Biochemist: This target, a DUF952 domain-containing protein from Myxococcales, offers a binder an awkward mix. A helix presents greasy side chains, a tryptophan among them, but glutamate, glutamine and arginine sit on the same helix. Methionine and alanines from nearby strands add more nonpolar surface, and a loop adds acids. A binder has to cover the grease without burying charges unpaired. Here are the two chains.

Target: MIYKICSVEDWLACQRDGRLPWSADDRRDAFIHLSAPHQLRGTVAKHFLGRDELMLLEVDPERLPQGALRWEVSRGGDRFPHLHADLPREAVVRAQAAPLGPDGVPRLPFGPPESPGELV

Starting binder, a 68-residue minibinder: QSYEDYQAFREEFSKIKTIEDKKKAIKEYVEKNGSLTAFAEALSAVRELGTKVSQELTPFIVDLANKQ

Predicted complex (target, then binder):
């Protein structure tokens, strides 16, 4: 699974219109920015500190338009999933709010296997 | 007359004291108006009341919208 952080408003628009609106960064770069599980904490720390009214979306890459998902090198040398098409509502398999914690960091409601929860 | 309904909701919502009564008002508003636009309107009303109220009620609004 791969992940998108977006505004609650954009998630509501996605449910209404069948596709996620592109963020300003997505439009600037001409693809939708997504995160692999290991990249998600870094994405929050670099881009989303202090932001309220966010969603975490879990995206099934098998439900994306064929050939539109590309794993491209970004600054820092890691490969990030970039979607060169609209993100269809049906590709989103889980969606929950990521409210700010008291420390100003958005709380991920779910995530990679190392997230808090029942002991494994 | 969705504009008039939203303005009436917004005025009454600002006067509600408890989070539980705010949740009830949100639920009634979105059920009456029957559209995903109503959820965006509820979010806007919650946002106007400040960050603390927004942090508590935004997940509730999202959960209601997801059940549509």
């Amino acid at each position: 699974m791969i992940y998108k952080i977006c505004s609650v408003e954009d998630w509501l628009a996605c449910q209404r219109d069948g596709r996620l609106p592109w963020s300003a960064d997505d439009r600037r770069d001409a693809f939708i920015h997504l995160s692999a599980p290991h990249q998600l904490r870094g994405t929050v720390a670099k881009h989303f500190l202090g932001r309220d009214e966010l969603m975490l979306l879990e995206v099934d890459p098998e439900r994306l338009p064929q050939g539109a998902l590309r794993w491209e090198v970004s600054r820092g040398g890691d490969r990030f999933p970039h979607l060169h098409a609209d993100l269809p509502r049906e590709a989103v398999v889980r969606a929950q709010a990521a409210p700010l914690g008291p420390d100003g960091v958005p709380r991920l409601p779910f995530g990679p296997p190392e997230s808090p929860g029942e002991l494994v | 007359q969705s504009y008039e309904d939203y303005q009436a909701f917004r005025e009454e919502f600002s006067k509600i004291k408890t989070i539980e009564d705010k949740k009830k008002a949100i639920k009634e508003y979105v059920e009456k108006n029957g559209s995903l636009t109503a959820f965006a309107e509820a979010l806007s009303a919650v946002r106007e009341l400040g960050t603390k109220v927004s942090q508590e009620l935004t997940p509730f609004i999202v959960d209601l919208a997801n059940k549509q």

Structural biologist: One caution first: the structures and the outcomes here are all computed by a prediction model, and no assay has measured any of them. For the starting binder, the model finds no placement on the target that can be trusted, so its residues have no dependable contacts to describe.

Biochemist: Then step 1 is a mutation on helix 4 of that starting design, p.Gln55Lys. It swaps a neutral polar side chain for a positive one, with no reliable contact known for Gln55. What happens?

Structural biologist: The modelled interaction gets weaker, and the starting design remains the current lead. Lys55 has no trustworthy placement either, so contacts can't explain the result.

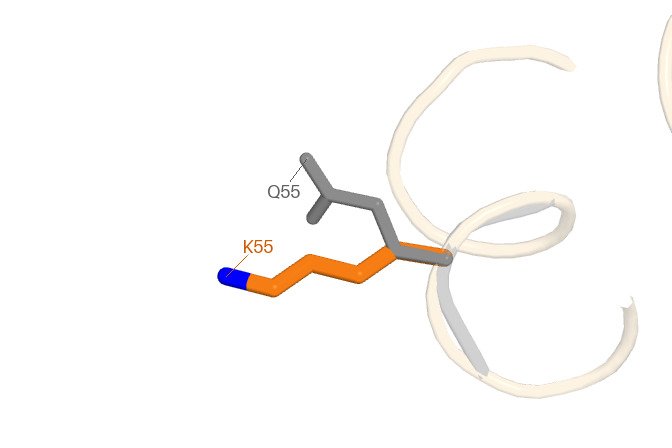
Binder mutation p.Gln55Lys, with the old side chain in gray and the new one in orange; no target residue is close enough to be drawn. These views use one predicted model apiece and draw its polar contacts as dashes; the description keeps to bonds found in a majority of the models.

Biochemist: Step 2 pairs two helix 4 mutations, p.Thr58Tyr and p.Asn66His. Both bring in larger aromatic rings, and again the old residues have no dependable contacts. Does the pair help?

Structural biologist: No, the predicted binding weakens and the lead is unchanged. The binder still isn't placed reliably, so neither ring can be singled out and the cause stays open.

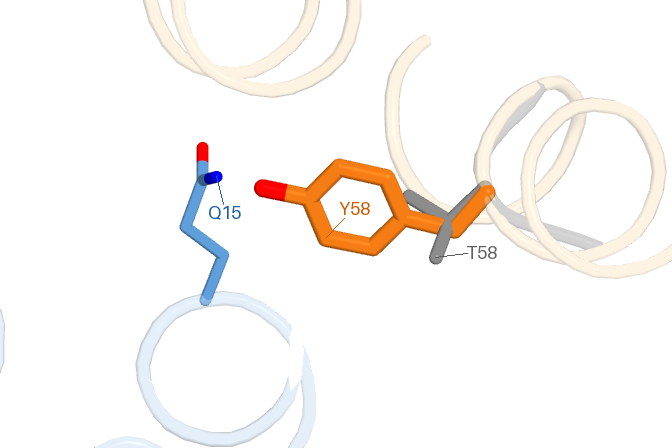
Binder mutation p.Thr58Tyr, with target residue Gln15.

Biochemist: Step 3 is a single mutation on helix 3, p.Arg47Asn. It removes a positive charge and shortens the side chain. Arg47's partners, if any, are unknown at this point.

Structural biologist: The modelled interaction becomes weaker, so Arg47 stays. Losing a positive charge near an acidic site could plausibly hurt, but without a settled pose that is only a guess.

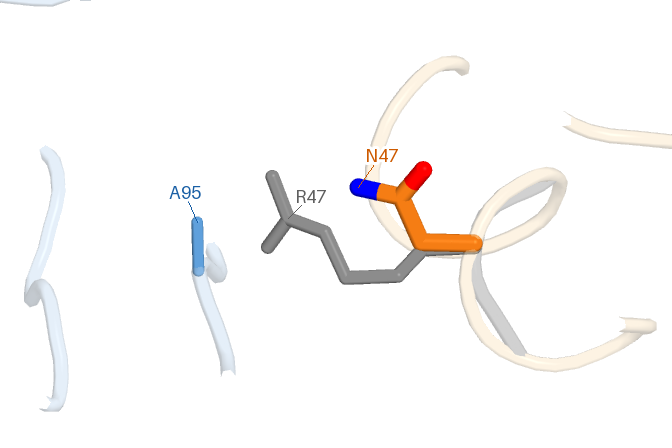
Binder mutation p.Arg47Asn, with target residue Ala95.

Biochemist: Step 4 combines p.Phe39Ile on helix 3 with p.Thr58Val and p.Asn66Tyr on helix 4. One aromatic ring goes, another arrives, and a hydroxyl is lost. None of the old residues has a known contact.

Structural biologist: This set also comes out weaker and isn't carried forward. The new side chains are no better placed than the old, and three simultaneous changes can't be untangled.

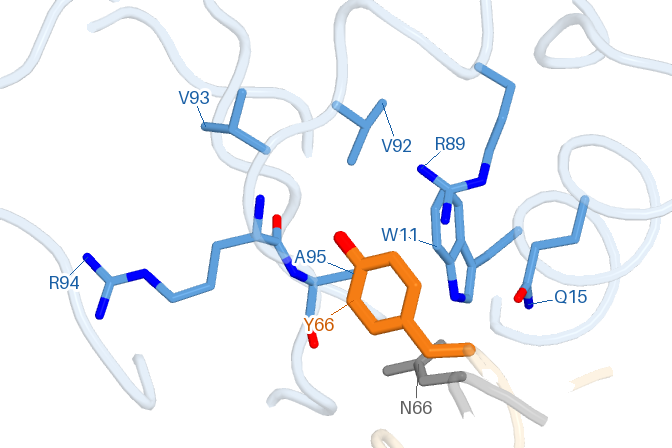
Binder mutation p.Asn66Tyr, with target residues Trp11, Gln15, Arg89, Val92, Val93, Arg94 and Ala95.

Biochemist: Step 5 returns to position 47 with a milder change, p.Arg47Lys, which keeps the charge. It is joined by p.Pro59Ala on helix 4. Both old residues still lack a reliable contact.

Structural biologist: The predicted interaction weakens again, and the lead stays put. Keeping the positive charge doesn't rescue this pair, but the blame could lie with either mutation, and the contacts don't settle it.

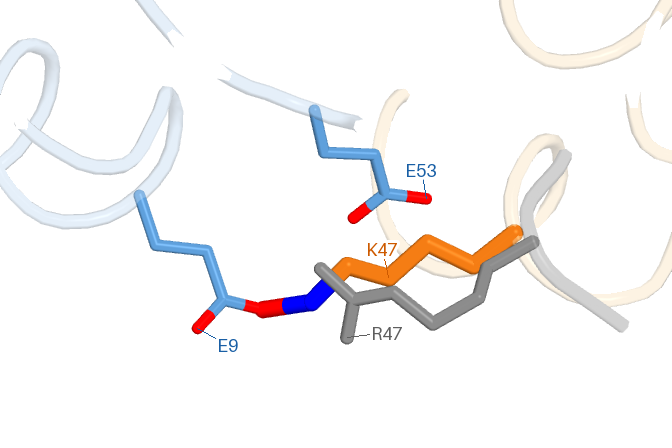
Binder mutation p.Arg47Lys, with target residues Glu9 and Glu53.

Biochemist: Step 6 is tiny: p.Ala65Ser, near the end of helix 4. It adds one hydroxyl to a small side chain whose surroundings are unknown in the current lead.

Structural biologist: The modelled interaction gets far stronger, and p.Ala65Ser becomes part of the current lead. The binder now has a trustworthy predicted pose, in which Ser65 hydrogen-bonds to the target's Gln15. A small polar group beside a polar glutamine is a sensible match, though one hydrogen bond may not account for so large a gain.

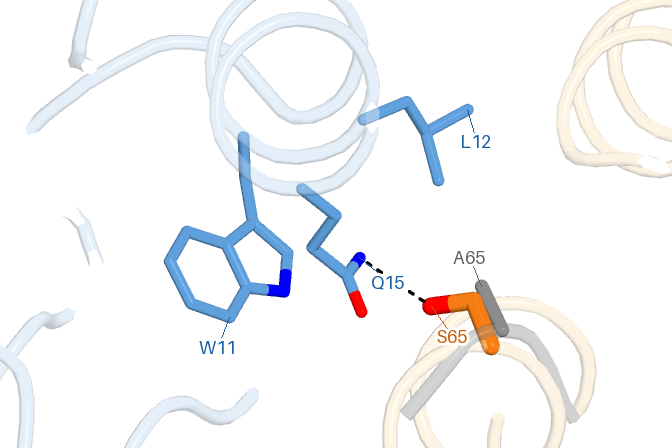
Binder mutation p.Ala65Ser, with target residues Trp11, Leu12 and Gln15.

Biochemist: With a pose to read, step 7 tests p.Val62Tyr on helix 4. In the current lead, Val62 packs against the target's Val8 and Met55. Does a large ring do more there?

Structural biologist: It does much less: the predicted binding becomes far weaker, the trusted pose disappears, and Val62 is kept. Tyrosine is probably too bulky for a place that a compact, nonpolar valine fills.

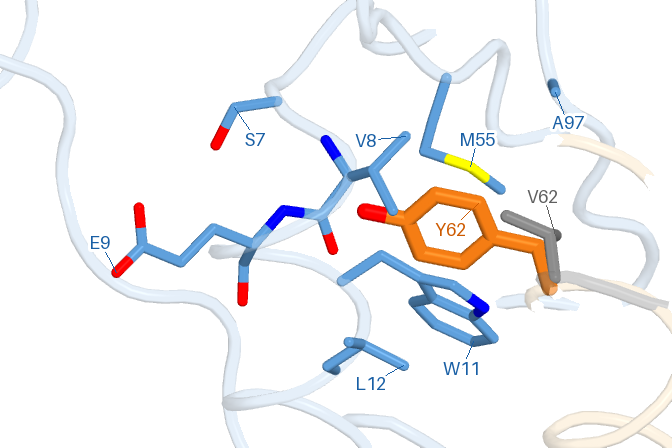
Binder mutation p.Val62Tyr, with target residues Ser7, Val8, Glu9, Trp11, Leu12, Met55 and Ala97.

Biochemist: Step 8 makes three mutations: p.Arg47Ser on helix 3, with p.Pro59Glu and p.Val62Ile on helix 4. Arg47 now packs on the target's Glu53 and forms a salt bridge with it. Pro59 lies against target Ala97, and Val62 against target Val8 and Met55.

Structural biologist: The modelled interaction is far weaker, again with no dependable pose, so all three are dropped. Serine can't replace arginine's charge opposite Glu53, which may contribute, but the three effects can't be separated.

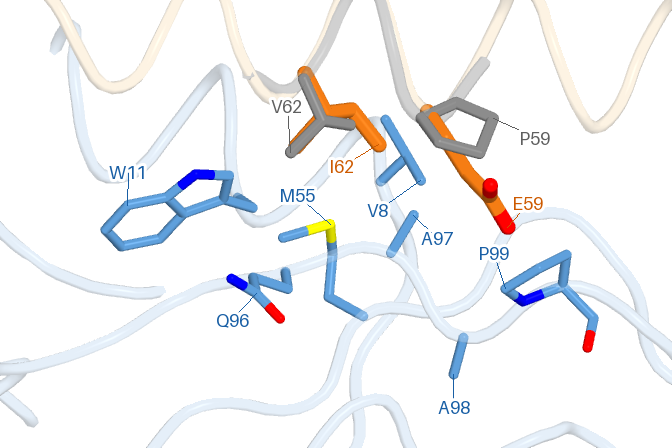
Binder mutations p.Val62Ile and p.Pro59Glu, with target residues Val8, Trp11, Met55, Gln96, Ala97, Ala98 and Pro99.

Biochemist: Step 9 moves to the start of helix 3 with p.Leu36Tyr. Leu36 packs on the target's Gln15 and Arg16, two polar residues. What does a tyrosine make of them?

Structural biologist: The predicted interaction gets stronger, and Tyr36 joins the current lead. It packs on the same two target residues, so the list of contacts alone doesn't explain the gain. A likely reason is that a broad ring with a polar hydroxyl suits these neighbours better than a purely greasy side chain.

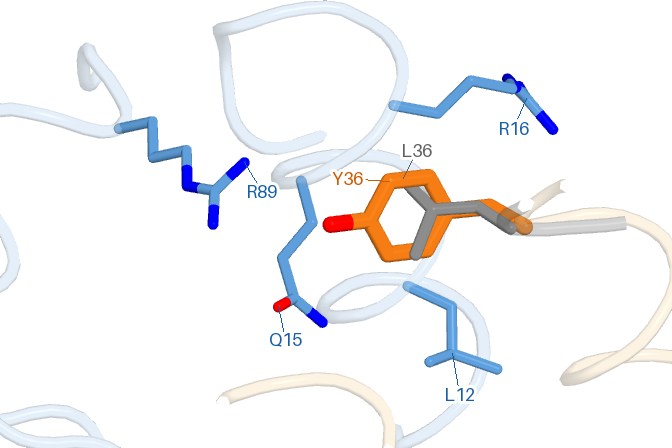
Binder mutation p.Leu36Tyr, with target residues Leu12, Gln15, Arg16 and Arg89.

Biochemist: Step 10 is another triple: p.Asn33Arg on helix 2, p.Ala40Pro on helix 3 and p.Asn66Leu on helix 4. Asn33 has no steady contact with the target, and Ala40 only grazes target Leu12. Asn66 hydrogen-bonds to target Trp11 and to the backbone of target Ala95.

Structural biologist: The modelled binding strengthens, and all three are carried forward. Arg33 still has no steady contact. Pro40 packs on target Leu12 and Arg16, while Leu66 gives up the hydrogen bonds and packs on target Trp11 and Ala95. Elsewhere, binder Leu43 shifts from target Val8 to Glu9, Thr58 gains packing and a hydrogen bond with target Glu53, and Pro59 leaves target Ala97. Added nonpolar contact is a reasonable explanation, but the gain belongs to the set.

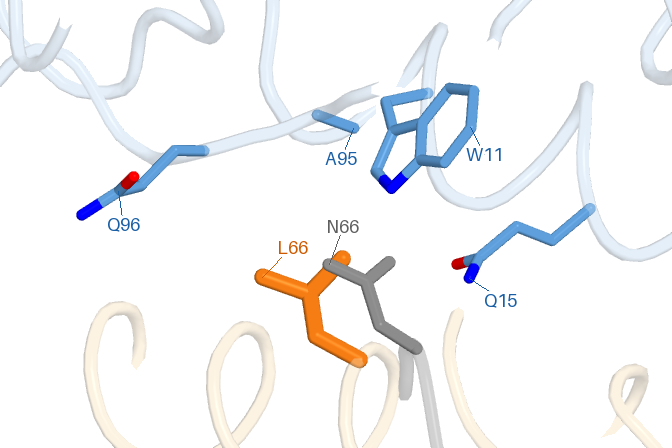
Binder mutation p.Asn66Leu, with target residues Trp11, Gln15, Ala95 and Gln96.

Biochemist: Step 11 puts p.Thr37Asp on helix 3 together with p.Lys67Ser on helix 4. Thr37 just brushes the target's Arg16, and Lys67 has no steady contact.

Structural biologist: The predicted interaction improves again, and both mutations enter the current lead. Asp37 now packs on target Arg16, and opposite charges may favour that pairing. Ser67 is as free of contacts as Lys67 was, though its share in the result can't be excluded.

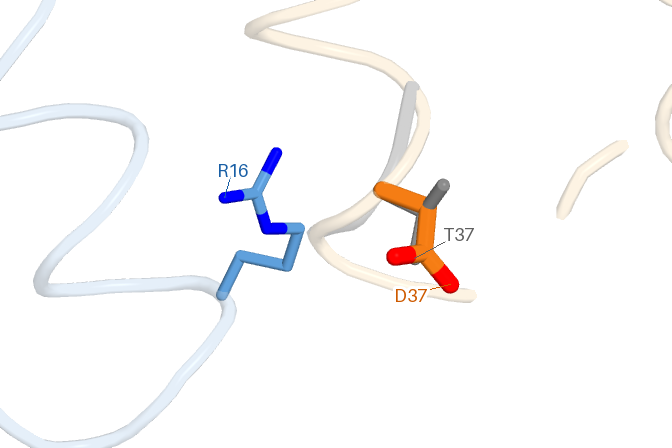
Binder mutation p.Thr37Asp, with target residue Arg16.

Biochemist: Step 12 couples p.Lys27Glu on helix 2, a charge reversal, with p.Leu43Tyr on helix 3. Lys27 has no steady target contact. Leu43 packs on target Glu9 and Leu12.

Structural biologist: The modelled interaction gets weaker, so the lead keeps Lys27 and Leu43. Tyr43 actually reaches more of the target, packing on Val8, Glu9 and Leu12 and hydrogen-bonding to Glu53. But binder Thr58 loses its own hydrogen bond to Glu53, so the new polar contact may simply displace an old one.

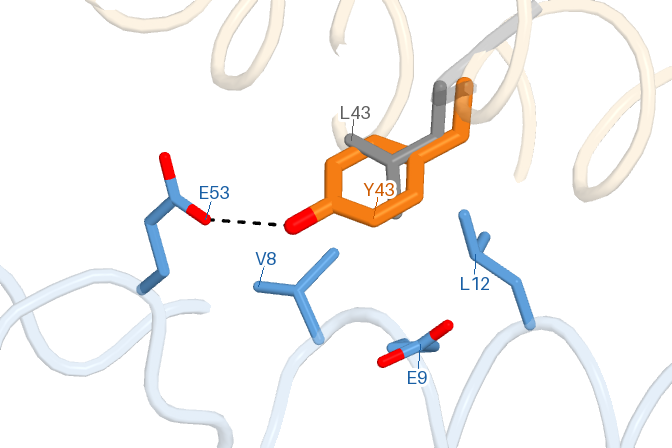
Binder mutation p.Leu43Tyr, with target residues Val8, Glu9, Leu12 and Glu53.

Biochemist: Step 13 isolates p.Leu43Tyr. The leucine it replaces still packs on target Glu9 and Leu12. How does the tyrosine fare alone?

Structural biologist: It also weakens the predicted binding, and Leu43 stays. Tyr43 packs on target Val8, Glu9, Leu12 and Glu53 and hydrogen-bonds to Glu53. Meanwhile binder Arg47 packs on Glu53 but loses its salt bridge with target Glu9. Once more, the larger side chain's extra contacts seem to come at the cost of an existing polar link.

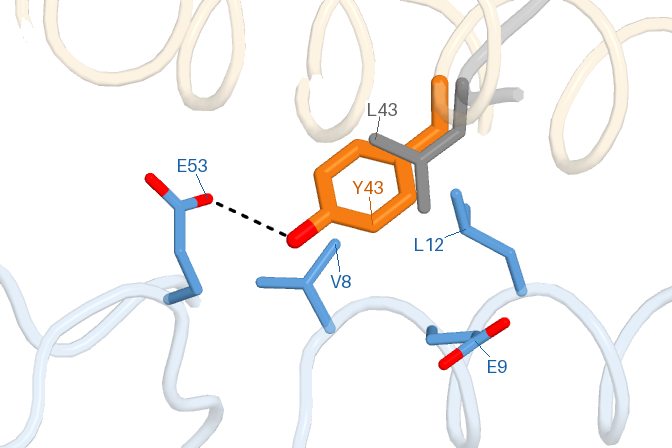
Binder mutation p.Leu43Tyr on its own, with target residues Val8, Glu9, Leu12 and Glu53.

Biochemist: Step 14 takes the other half, p.Lys27Glu alone. Lys27 has no steady contact with the target.

Structural biologist: The modelled interaction becomes far weaker, and Lys27 is retained. Glu27 touches nothing steadily either, yet binder Tyr36 loses target Gln15 and Arg16, and Asp37 loses Arg16. Arg47 packing on target Glu53 and Pro59 packing on target Ala97 don't make up for it. Those losses fit the decline, but the contacts don't show how a distant charge reversal causes them, or why the drop is milder alongside Tyr43.

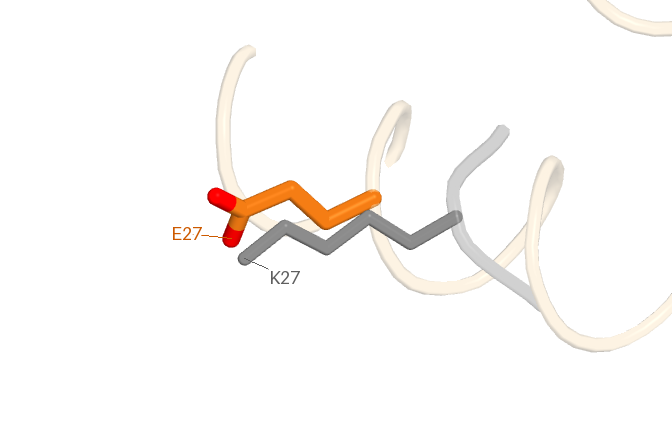
Binder mutation p.Lys27Glu; no target residue is close enough to be drawn.

Biochemist: Step 15 changes three polar positions: p.Arg47Tyr on helix 3, and p.Ser54Arg and p.Ser65Val on helix 4. Arg47 forms salt bridges with target Glu9 and Glu53, and Ser54 hydrogen-bonds to Glu53. Ser65 hydrogen-bonds to target Gln15 through both its side chain and its backbone.

Structural biologist: The predicted binding gets far weaker and the reliable pose is lost, so none is adopted. Tyrosine has no positive charge to offer the two glutamates, a probable part of the problem, but the set doesn't reveal which change matters most.

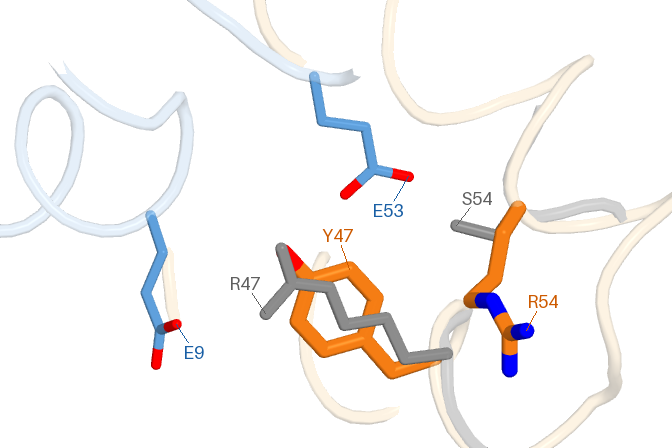
Binder mutations p.Arg47Tyr and p.Ser54Arg, with target residues Glu9 and Glu53.

Biochemist: Step 16 tries two tyrosines, p.Asp37Tyr on helix 3 and p.Leu66Tyr on helix 4. Asp37 packs on target Arg16, and Leu66 on target Trp11 and Ala95.

Structural biologist: The modelled interaction is far weaker, with no trustworthy placement, and both are rejected. Replacing Asp37 removes a negative charge near Arg16, which may matter, but the two mutations can't be judged separately.

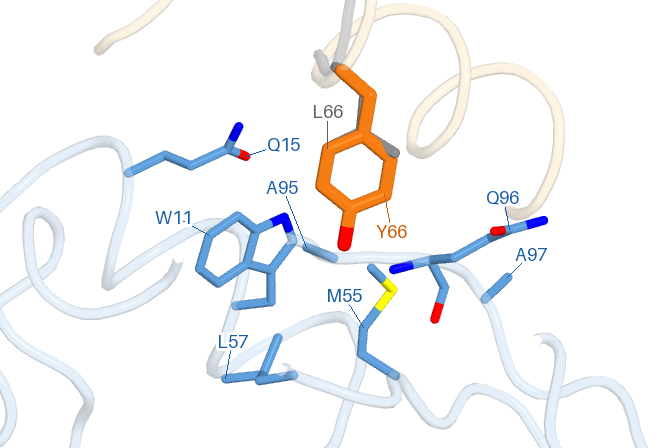
Binder mutation p.Leu66Tyr, with target residues Trp11, Gln15, Met55, Leu57, Ala95, Gln96 and Ala97.

Biochemist: Which design stands as the overall best, and what does it carry?

Structural biologist: It is the lead from step 11, with p.Asn33Arg, p.Leu36Tyr, p.Thr37Asp, p.Ala40Pro, p.Ala65Ser, p.Asn66Leu and p.Lys67Ser. Its modelled interaction is far stronger than the starting design's.

Final binder: QSYEDYQAFREEFSKIKTIEDKKKAIKEYVEKRGSYDAFPEALSAVRELGTKVSQELTPFIVDLSLSQ

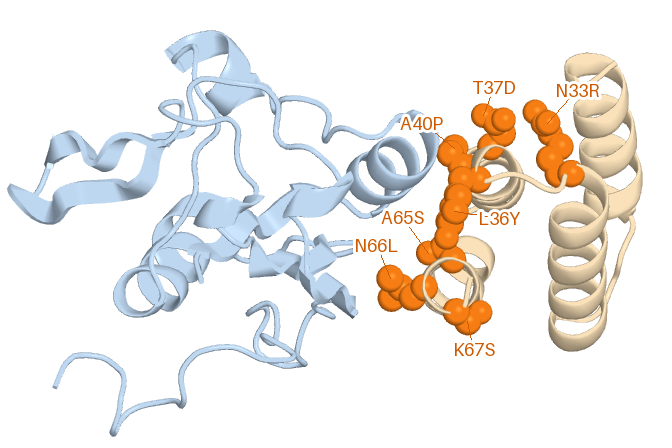
The whole final complex, with the target in pale blue, the binder in pale orange and the side chains that differ from the start as orange spheres.

Biochemist: So what does this target want from a binder?

Structural biologist: The predictions favor two binder helices, 3 and 4, that match the site patch by patch. For the nonpolar surface, they favor compact, greasy side chains: Val62 on target Val8 and Met55, Leu43 on Leu12 and beside Glu9, and Leu66 on Trp11 and Ala95. Phe39 and Pro40 also cover Leu12. Tyrosine is best avoided at 62 and 43, where it weakens the prediction by itself; at 66 it fails only in company, so that warning is softer.

For the acidic patch, they favor arginine at 47, facing target Glu9 and Glu53. Asparagine alone is weaker there, and lysine, serine and tyrosine are weaker within sets. Ser54 and Thr58 add hydrogen bonds to Glu53.

At the other end, Ser65 suits target Gln15 and has the clearest support, since it brings a large gain alone. Tyr36 suits Gln15 and Arg16, also on its own evidence. Asp37 looks well matched to Arg16, though it arrived with another mutation. Finally, keep Lys27: reversing its charge is predicted to hurt badly even though it touches nothing, a reminder that a residue without contacts isn't automatically free to change.